# Tuning a minibinder against a Nocardia terminase small subunit

The target, a terminase small subunit from Nocardia: MARKGKAAGKVTPETMAKQQRCLDLAVRGITYAEIAEHEGYSGESGARAAVHAALKRAASEAAETVRPLMIARAEKLWEHGFGVMLEGRDQQDIDMFVKGAGVADKALARLMRLHGLDEPPAVQVSVGTDLESLKRDFAKLLDAGEPIEAEVVEGGDPE

The starting design, an 84-residue minibinder: MEEEFKKYFSEEEFKEILDKNLKIIEKLPSSIRIYYALFGYYVLSFFNPEYPDEAKETMKKVLEKSGYSFEEAEKKFEEKVKKR

Computed backbone of the complex, before any changes:
């Protein structure tokens, strides 16, 4: 019974080799029907599934090879944006600070995705030209950060 | 310009923004928390100069729970940028 959970979730080396052979045949133009007959599947759907599994595995392996490089690039992008932020702070240059913050925020969003987090939780800084746009972006993090519903002070002048 | 920064957020709005960011930062993988904490510290402090110590202490708390020293991270990245 120990084979049930883990063996079912993992492809054996023999199965991987069979799937790879199916892909190699498909690349050479062999039809799924011919692949099924050659590899002993009962029908075309088995051969097609085998080819698709091999393709998906190759794509996943390529992504995992590139991911550490993409993370390092995003970290460097963050460092550059952060440096521009600090220079803008030191020069009291709000446009420079906002541009640097925008770059750093984009880098953080990339880091989140590369670590498997689909929704960035960080403050999103818009590359806007005015301060009201930036304040609005900060408020978005609250979701409930809409302006406090101000009761219209009509009662302050009832006459 | 400095007067404009002092009036971006009320104290209540600032605390709400900070609390929301803390909850988000605590859920992040430790490998990227340092970037968010430094980013949040400088952005919030730049636009709310009245509350820089609160933002710093809050970010320190998050990083220390994750095994990072905020002061070491701050020094590292500031020196790296200036050395450029």

The target site is mostly helical. Its hydrophobic residues, including W78, F82, M85, F97, M112 and F138, lie among charged ones such as E75, E79, R89 and D90. All structures and binding effects here are computed predictions, not measurements. The starting design, which has no reliable bound pose, is the current lead at the outset.

## K20E

How should the K20E candidate rank against the current lead in predicted binding? About level with it. The replacement reverses a charge on binder helix 2, but neither version can be placed on the target with confidence, so there are no contacts to interpret. K20 stays.

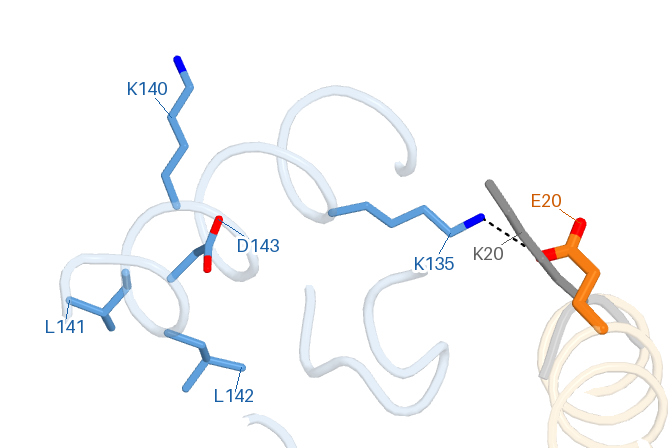
K20E with target K135, K140, L141 and D143, showing the old side chain in gray, the new in orange and target residues in blue. The close-ups each come from a single predicted structure, whose polar contacts are dashed; only those that persist from model to model count as bonds in the text.

## Y35V and F46L

Are Y35V and F46L together expected to enhance or reduce affinity? They are expected to reduce it. Two aromatic rings on binder helix 3 give way to smaller aliphatic groups. Useful surface may be lost, though neither design has a trustworthy pose to show it. The pair is dropped.

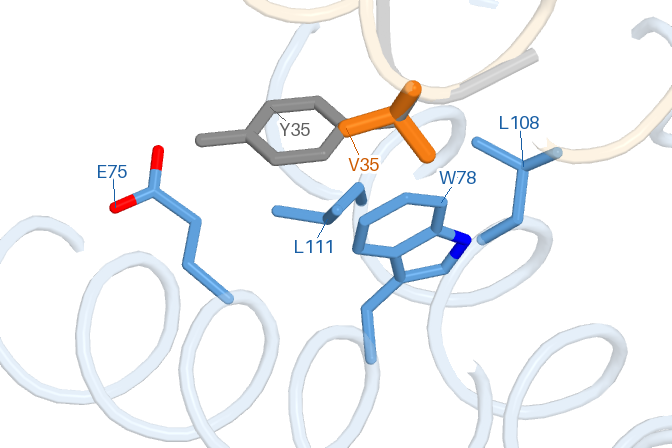
Y35V with target E75, W78, L108 and L111.

## E78A

Does E78A give better predicted affinity than the current lead has? No, about equal affinity. Binder helix 5 loses a carboxylate, and the binding mode remains unresolved. The lead is unchanged.

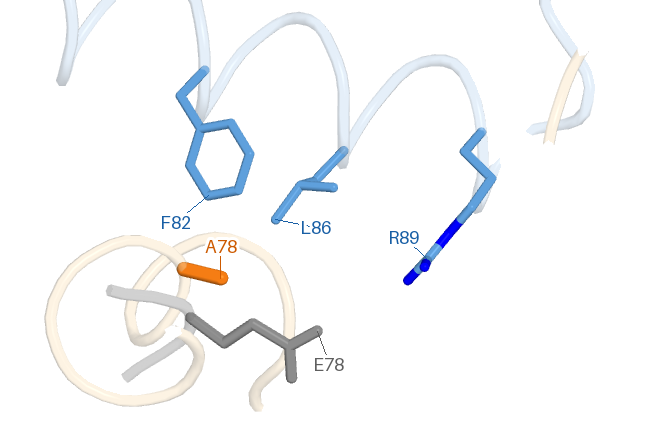
E78A with target F82, L86 and R89.

## Y36H and F39L

Would the candidate with Y36H and F39L bind less well than the current lead? No, it is predicted to bind better, and it becomes the lead. A credible pose appears, with binder helix 3 setting H36 against target L108 and L39 against target A101, A104 and D105. Smaller side chains may let the helices approach more closely, but neither replacement can be credited separately.

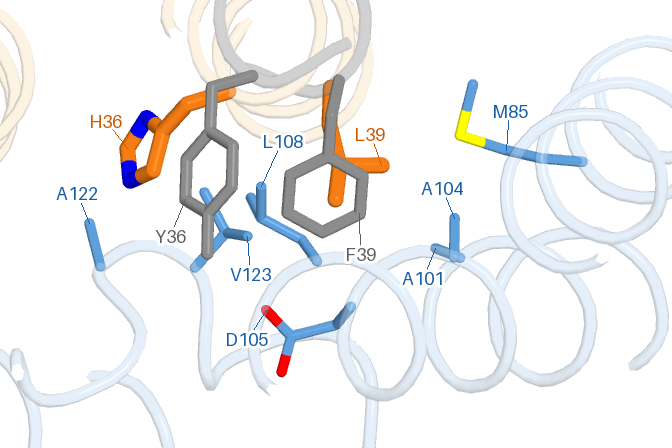
Y36H and F39L with target A101, A104, D105 and L108.

## V43I

Is the binder worse than the current lead after V43I? No, its predicted binding is about the same. On helix 3, V43 only grazes target M85, F97 and A101, while the longer isoleucine rests on A101, F138 and L141. As the pose shifts, binder L39 gains target M85 and binder F47 loses target F97, changes that may cancel. V43 stays.

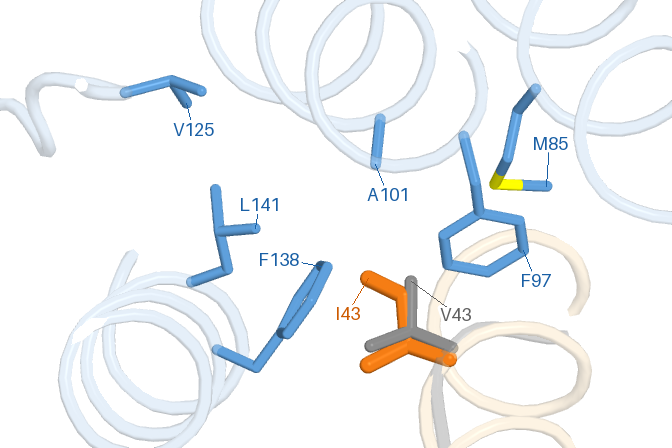
V43I with target M85, F97, A101, F138 and L141.

## L28K

Were the binder to carry L28K, how would it fare relative to the current lead? Far worse, by prediction. Binder L28 sits in a loop against target M112, and with lysine there no dependable pose remains. A charged group probably makes a poor partner for that nonpolar methionine. L28 is kept.

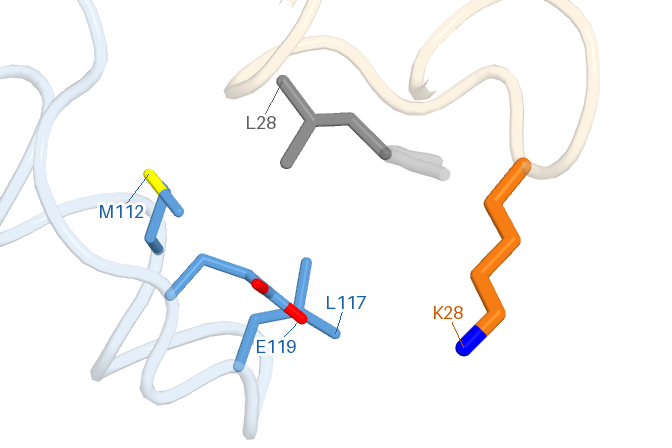
L28K, laid onto the earlier design's pose, with target M112, L117 and E119.

## F9L and Y42E

Where should the candidate with F9L and Y42E rank against the current lead? Above it in predicted binding, so both replacements carry forward. On helix 3, E42 keeps the tyrosine's packing against target F82, M85 and L86 and adds a salt bridge to R89. In a binder loop, L9 rests on target L134, whereas F9 only brushes target F138.

The pose shifts, bringing binder L39 onto target M85 and taking binder Y8 off target L134. The new charge pair is a plausible contributor, though this candidate does not isolate it.

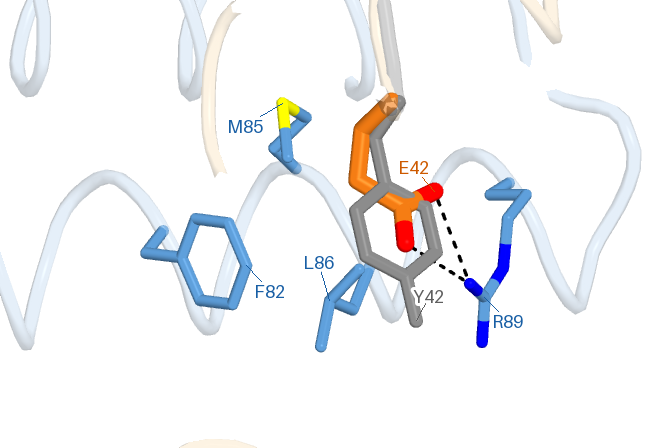
Y42E with target F82, M85, L86 and R89, the old binder laid onto the new pose.

## E42L and F47D

Should E42L with F47D raise or lower affinity? The pair is expected to lower it greatly, and is discarded. Both sit on helix 3. Leucine cannot form E42's salt bridge to target R89, and aspartate puts a charge where F47 meets the hydrophobic target residues L134 and F138. Either could explain why the candidate has no reliable pose.

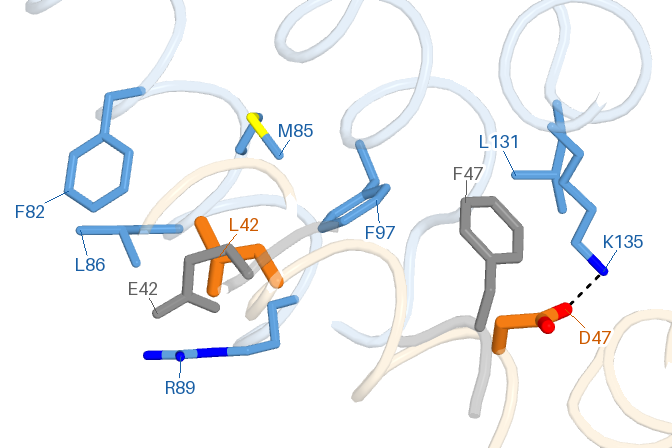
E42L and F47D with target F82, M85, L86, R89 and F97.

## L38F and V43I

Do L38F and V43I improve on the current lead's affinity? No, predicted affinity is poorer. On helix 3, F38 touches target W78 and F82 as the leucine does, while position 43 trades target F97 and L131 for F138. Binder L9 gains target K135, but binder P29, L39 and E78 lose their packing on target H115, A101 and L86, respectively. The added bulk may be what shifts the pose. Neither replacement is kept.

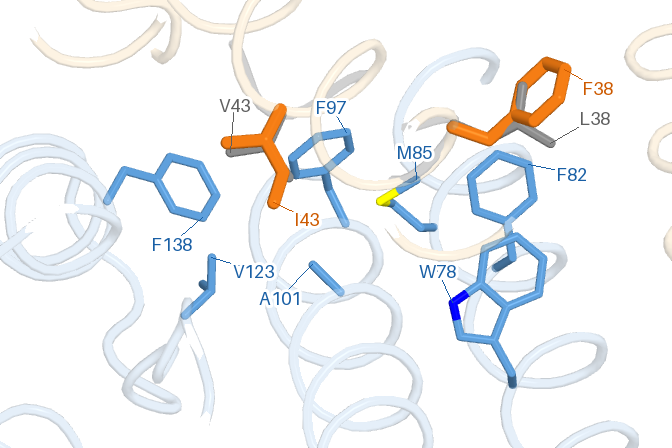
L38F and V43I with target W78, F82, F97 and F138.

## V81R and K82N

Would a candidate with V81R and K82N bind less well than the current lead? Yes, it is predicted to bind less well. On helix 5, V81 lies against target E79 and G83. Arginine instead takes over the contacts of the binder's neighbouring loop residue K82: packing on target L86, a salt bridge to D90 and an approach to the like-charged R89. Binder N82 makes no lasting contact, so one residue seems to be working in place of two. The lead stands.

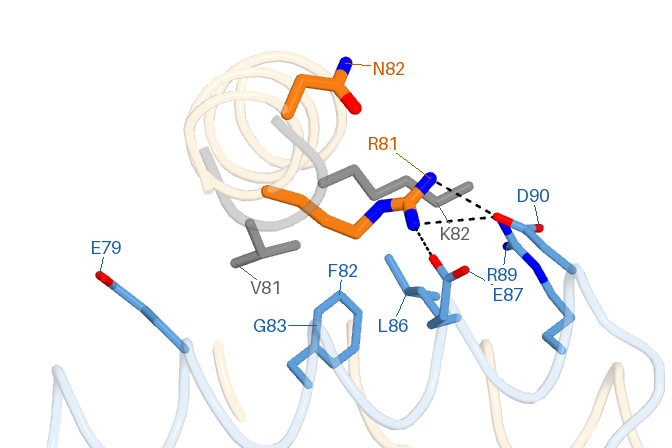
V81R and K82N with target E79, G83, L86, R89 and D90.

## Y8W and E78R

Is the binder worse than the current lead after Y8W and E78R? Yes, its computed binding is worse. Loop position 8 keeps target F138 and trades L141 for D137. On helix 5, E78's salt bridge to target R89 becomes a meeting of like charges. R78 does pair with target D90, but binder K82 loses that same partner. The charge reversal may be costly, though the tryptophan could also contribute. Both are dropped.

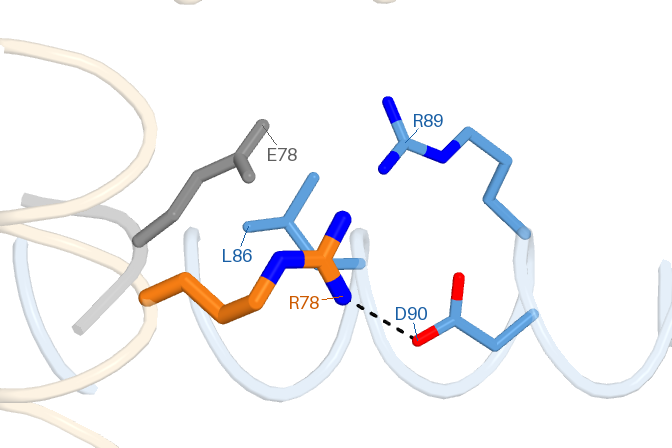
E78R with target L86, R89 and D90.

## P29A and E78M

With P29A and E78M, how would the binder fare against the current lead? It is predicted to do far worse, and no convincing pose survives. Alanine removes a rigid loop proline that rests on target H115 and L117, while methionine on helix 5 cannot form a salt bridge with target R89. Their shares of the loss are unknown, and neither is kept.

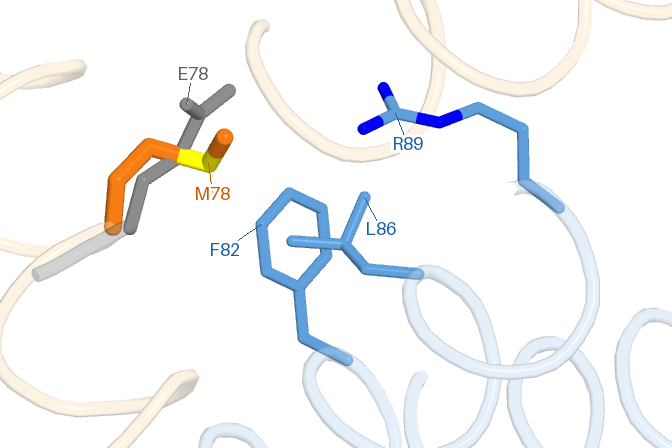
E78M with target F82, L86 and R89.

## F77M

How should F77M rank against the current lead? Far above it in predicted binding, making this candidate the new lead. On helix 5, phenylalanine touches target W78 and E79, whereas methionine touches W78 and F82. Its flexible chain may fit the two aromatic rings better.

Elsewhere, binder N21 gains target V125 and binder I24 gains target E119 and P120, while binder L38 and L39 lose target W78 and A101, respectively. Some of the benefit may therefore arise away from the replacement.

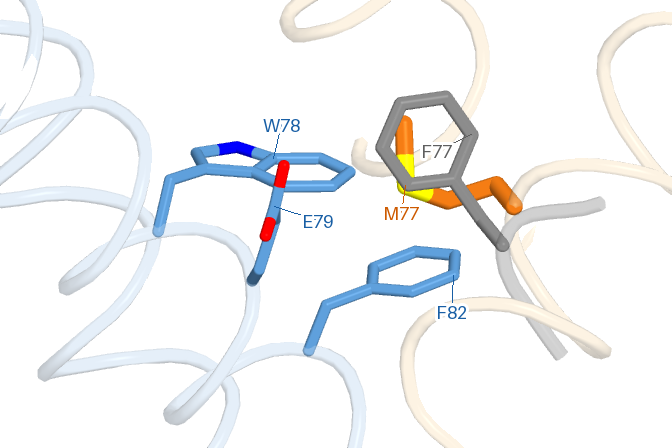
F77M with target W78, E79 and F82.

## Y35K and F47L

Are Y35K and F47L expected to strengthen or weaken binding? They are expected to weaken it greatly. On helix 3, K35 still touches target E75, W78 and L111, but offers no broad ring to pack with. L47 keeps target L134 and F138 and loses the phenylalanine's contact with F97. Either missing ring could matter, and the lead retains both.

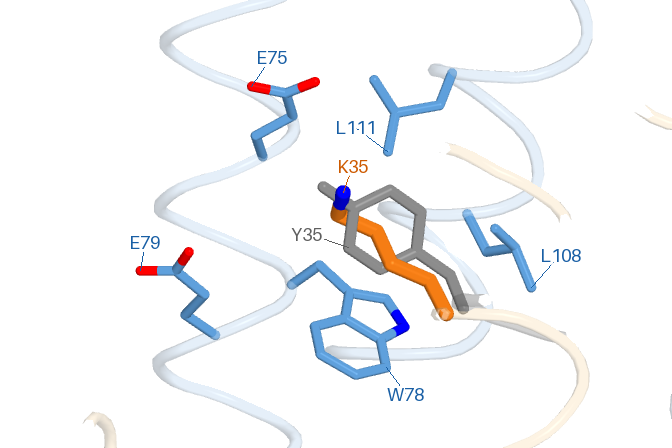
Y35K with target E75, W78, E79, L108 and L111.

## Y35K

Does Y35K alone give better affinity than the current lead has? No, predicted affinity is far poorer. With the tyrosine gone from target E75, W78 and L111, the binder can no longer be placed reliably. This patch appears to favor an aromatic ring over a positive charge, despite the nearby glutamate. Y35 stays, and the effect of F47L alone remains unknown.

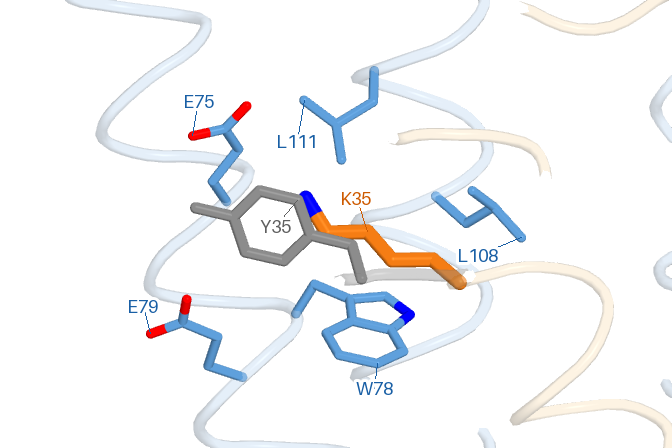
Y35K with target E75, W78, L108 and L111.

## M77W

Would the M77W candidate bind less well than the current lead? Yes, far less well in the predictions. Tryptophan on helix 5 keeps target W78 and F82 and adds E79, yet the pose shifts. Despite some gains elsewhere, binder I17 and N21 lose target S126. Since methionine also outranks phenylalanine, this spot probably suits a slim, flexible chain better than a rigid ring. M77 remains.

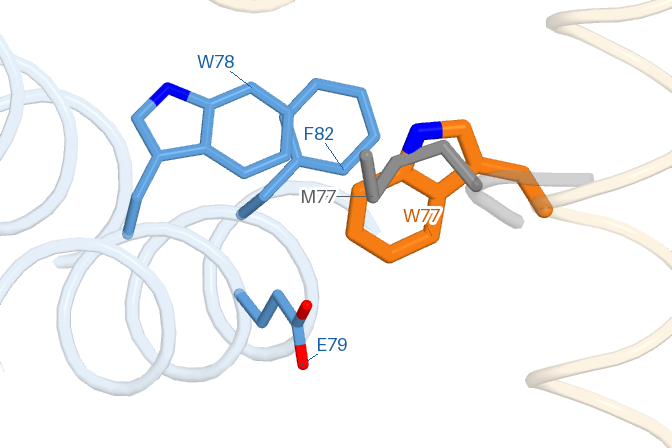
M77W with target W78, E79 and F82.

## E42F

Does E42F leave the binder worse than the current lead? Yes, modelled binding is far worse. The ring on helix 3 lies against target F82, M85, L86 and R89, but the salt bridge is gone. The pose shifts, and binder N21 loses target V125 and S126. Tyrosine and leucine here also belong to lower-ranked designs, which suggests that the negative charge matters. E42 is retained.

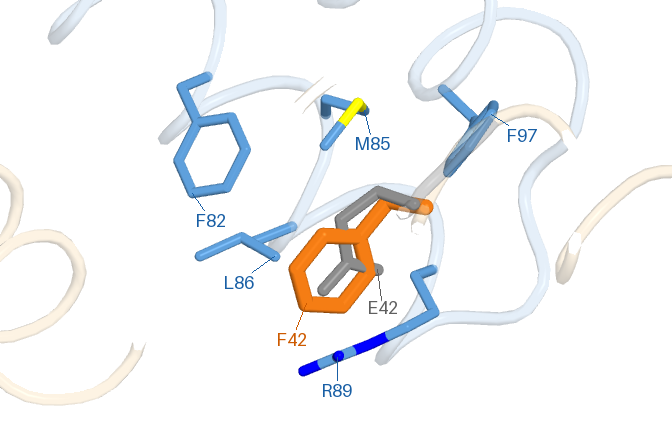
E42F with target F82, M85, L86 and R89.

## I17S

Were the binder to carry I17S, how would it compare with the current lead? It is expected to bind worse. On helix 2, I17 rests on target S126, whereas the small serine finds no stable partner. In the shifted pose, binder N21 loses its hydrogen bond to target S126, and binder H36 loses one to the backbone of target P120. The isoleucine may help hold these bonds in register, and it stays.

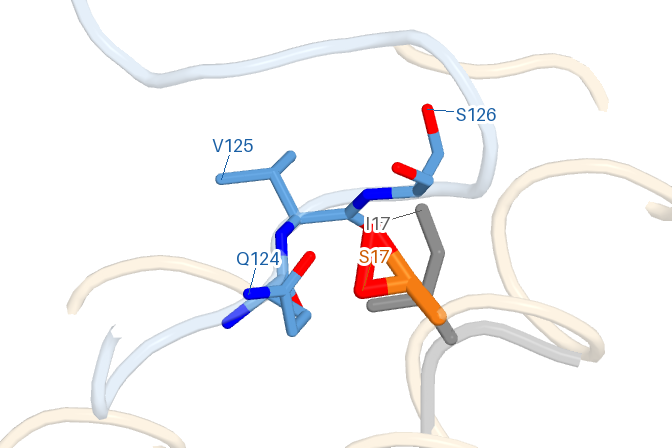
I17S with target Q124, V125 and S126, the old binder laid onto the new pose.

## The resulting design

The best design overall is the F77M candidate, which also carries F9L, Y36H, F39L and Y42E. It has a confidently modelled interface and is predicted to bind far better than the start.

Its sequence: MEEEFKKYLSEEEFKEILDKNLKIIEKLPSSIRIYHALLGYEVLSFFNPEYPDEAKETMKKVLEKSGYSFEEAEKKMEEKVKKR

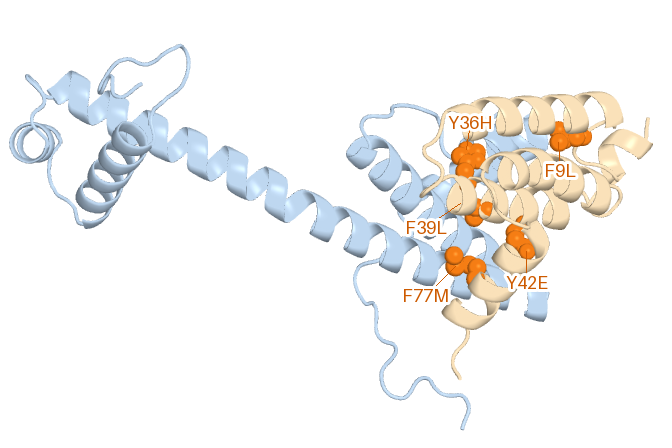
The final complex, with the target in pale blue, the binder in pale orange and side chains that differ from the start as orange spheres.

## What this target wants from a binder

The predictions favor an interface built around binder helix 3, with aromatic Y35 against target W78 and L111, and acidic E42 packing on target F82, M85 and L86 while pairing with R89. Binder H36 and L39, favored as a pair over larger rings, meet the target around L108 and A104. Binder F47 covers target F97, L134 and F138, though its value is inferred only from paired replacements.

On helix 5, the predictions favor flexible, nonpolar M77 against target W78 and F82. Paired replacements also suggest keeping compact V81 and the salt bridges from binder E78 and K82 to target R89 and D90. Elsewhere, nonpolar I17 and L28 suit target S126 and M112, and binder P29 may help at target H115.

The predictions disfavor lysine at binder positions 28 and 35, aromatic rings at 42 and 77, serine at 17, and added bulk at 38 and 43 together. A larger side chain that touches more of the target is best avoided when it costs a salt bridge or disturbs contacts elsewhere.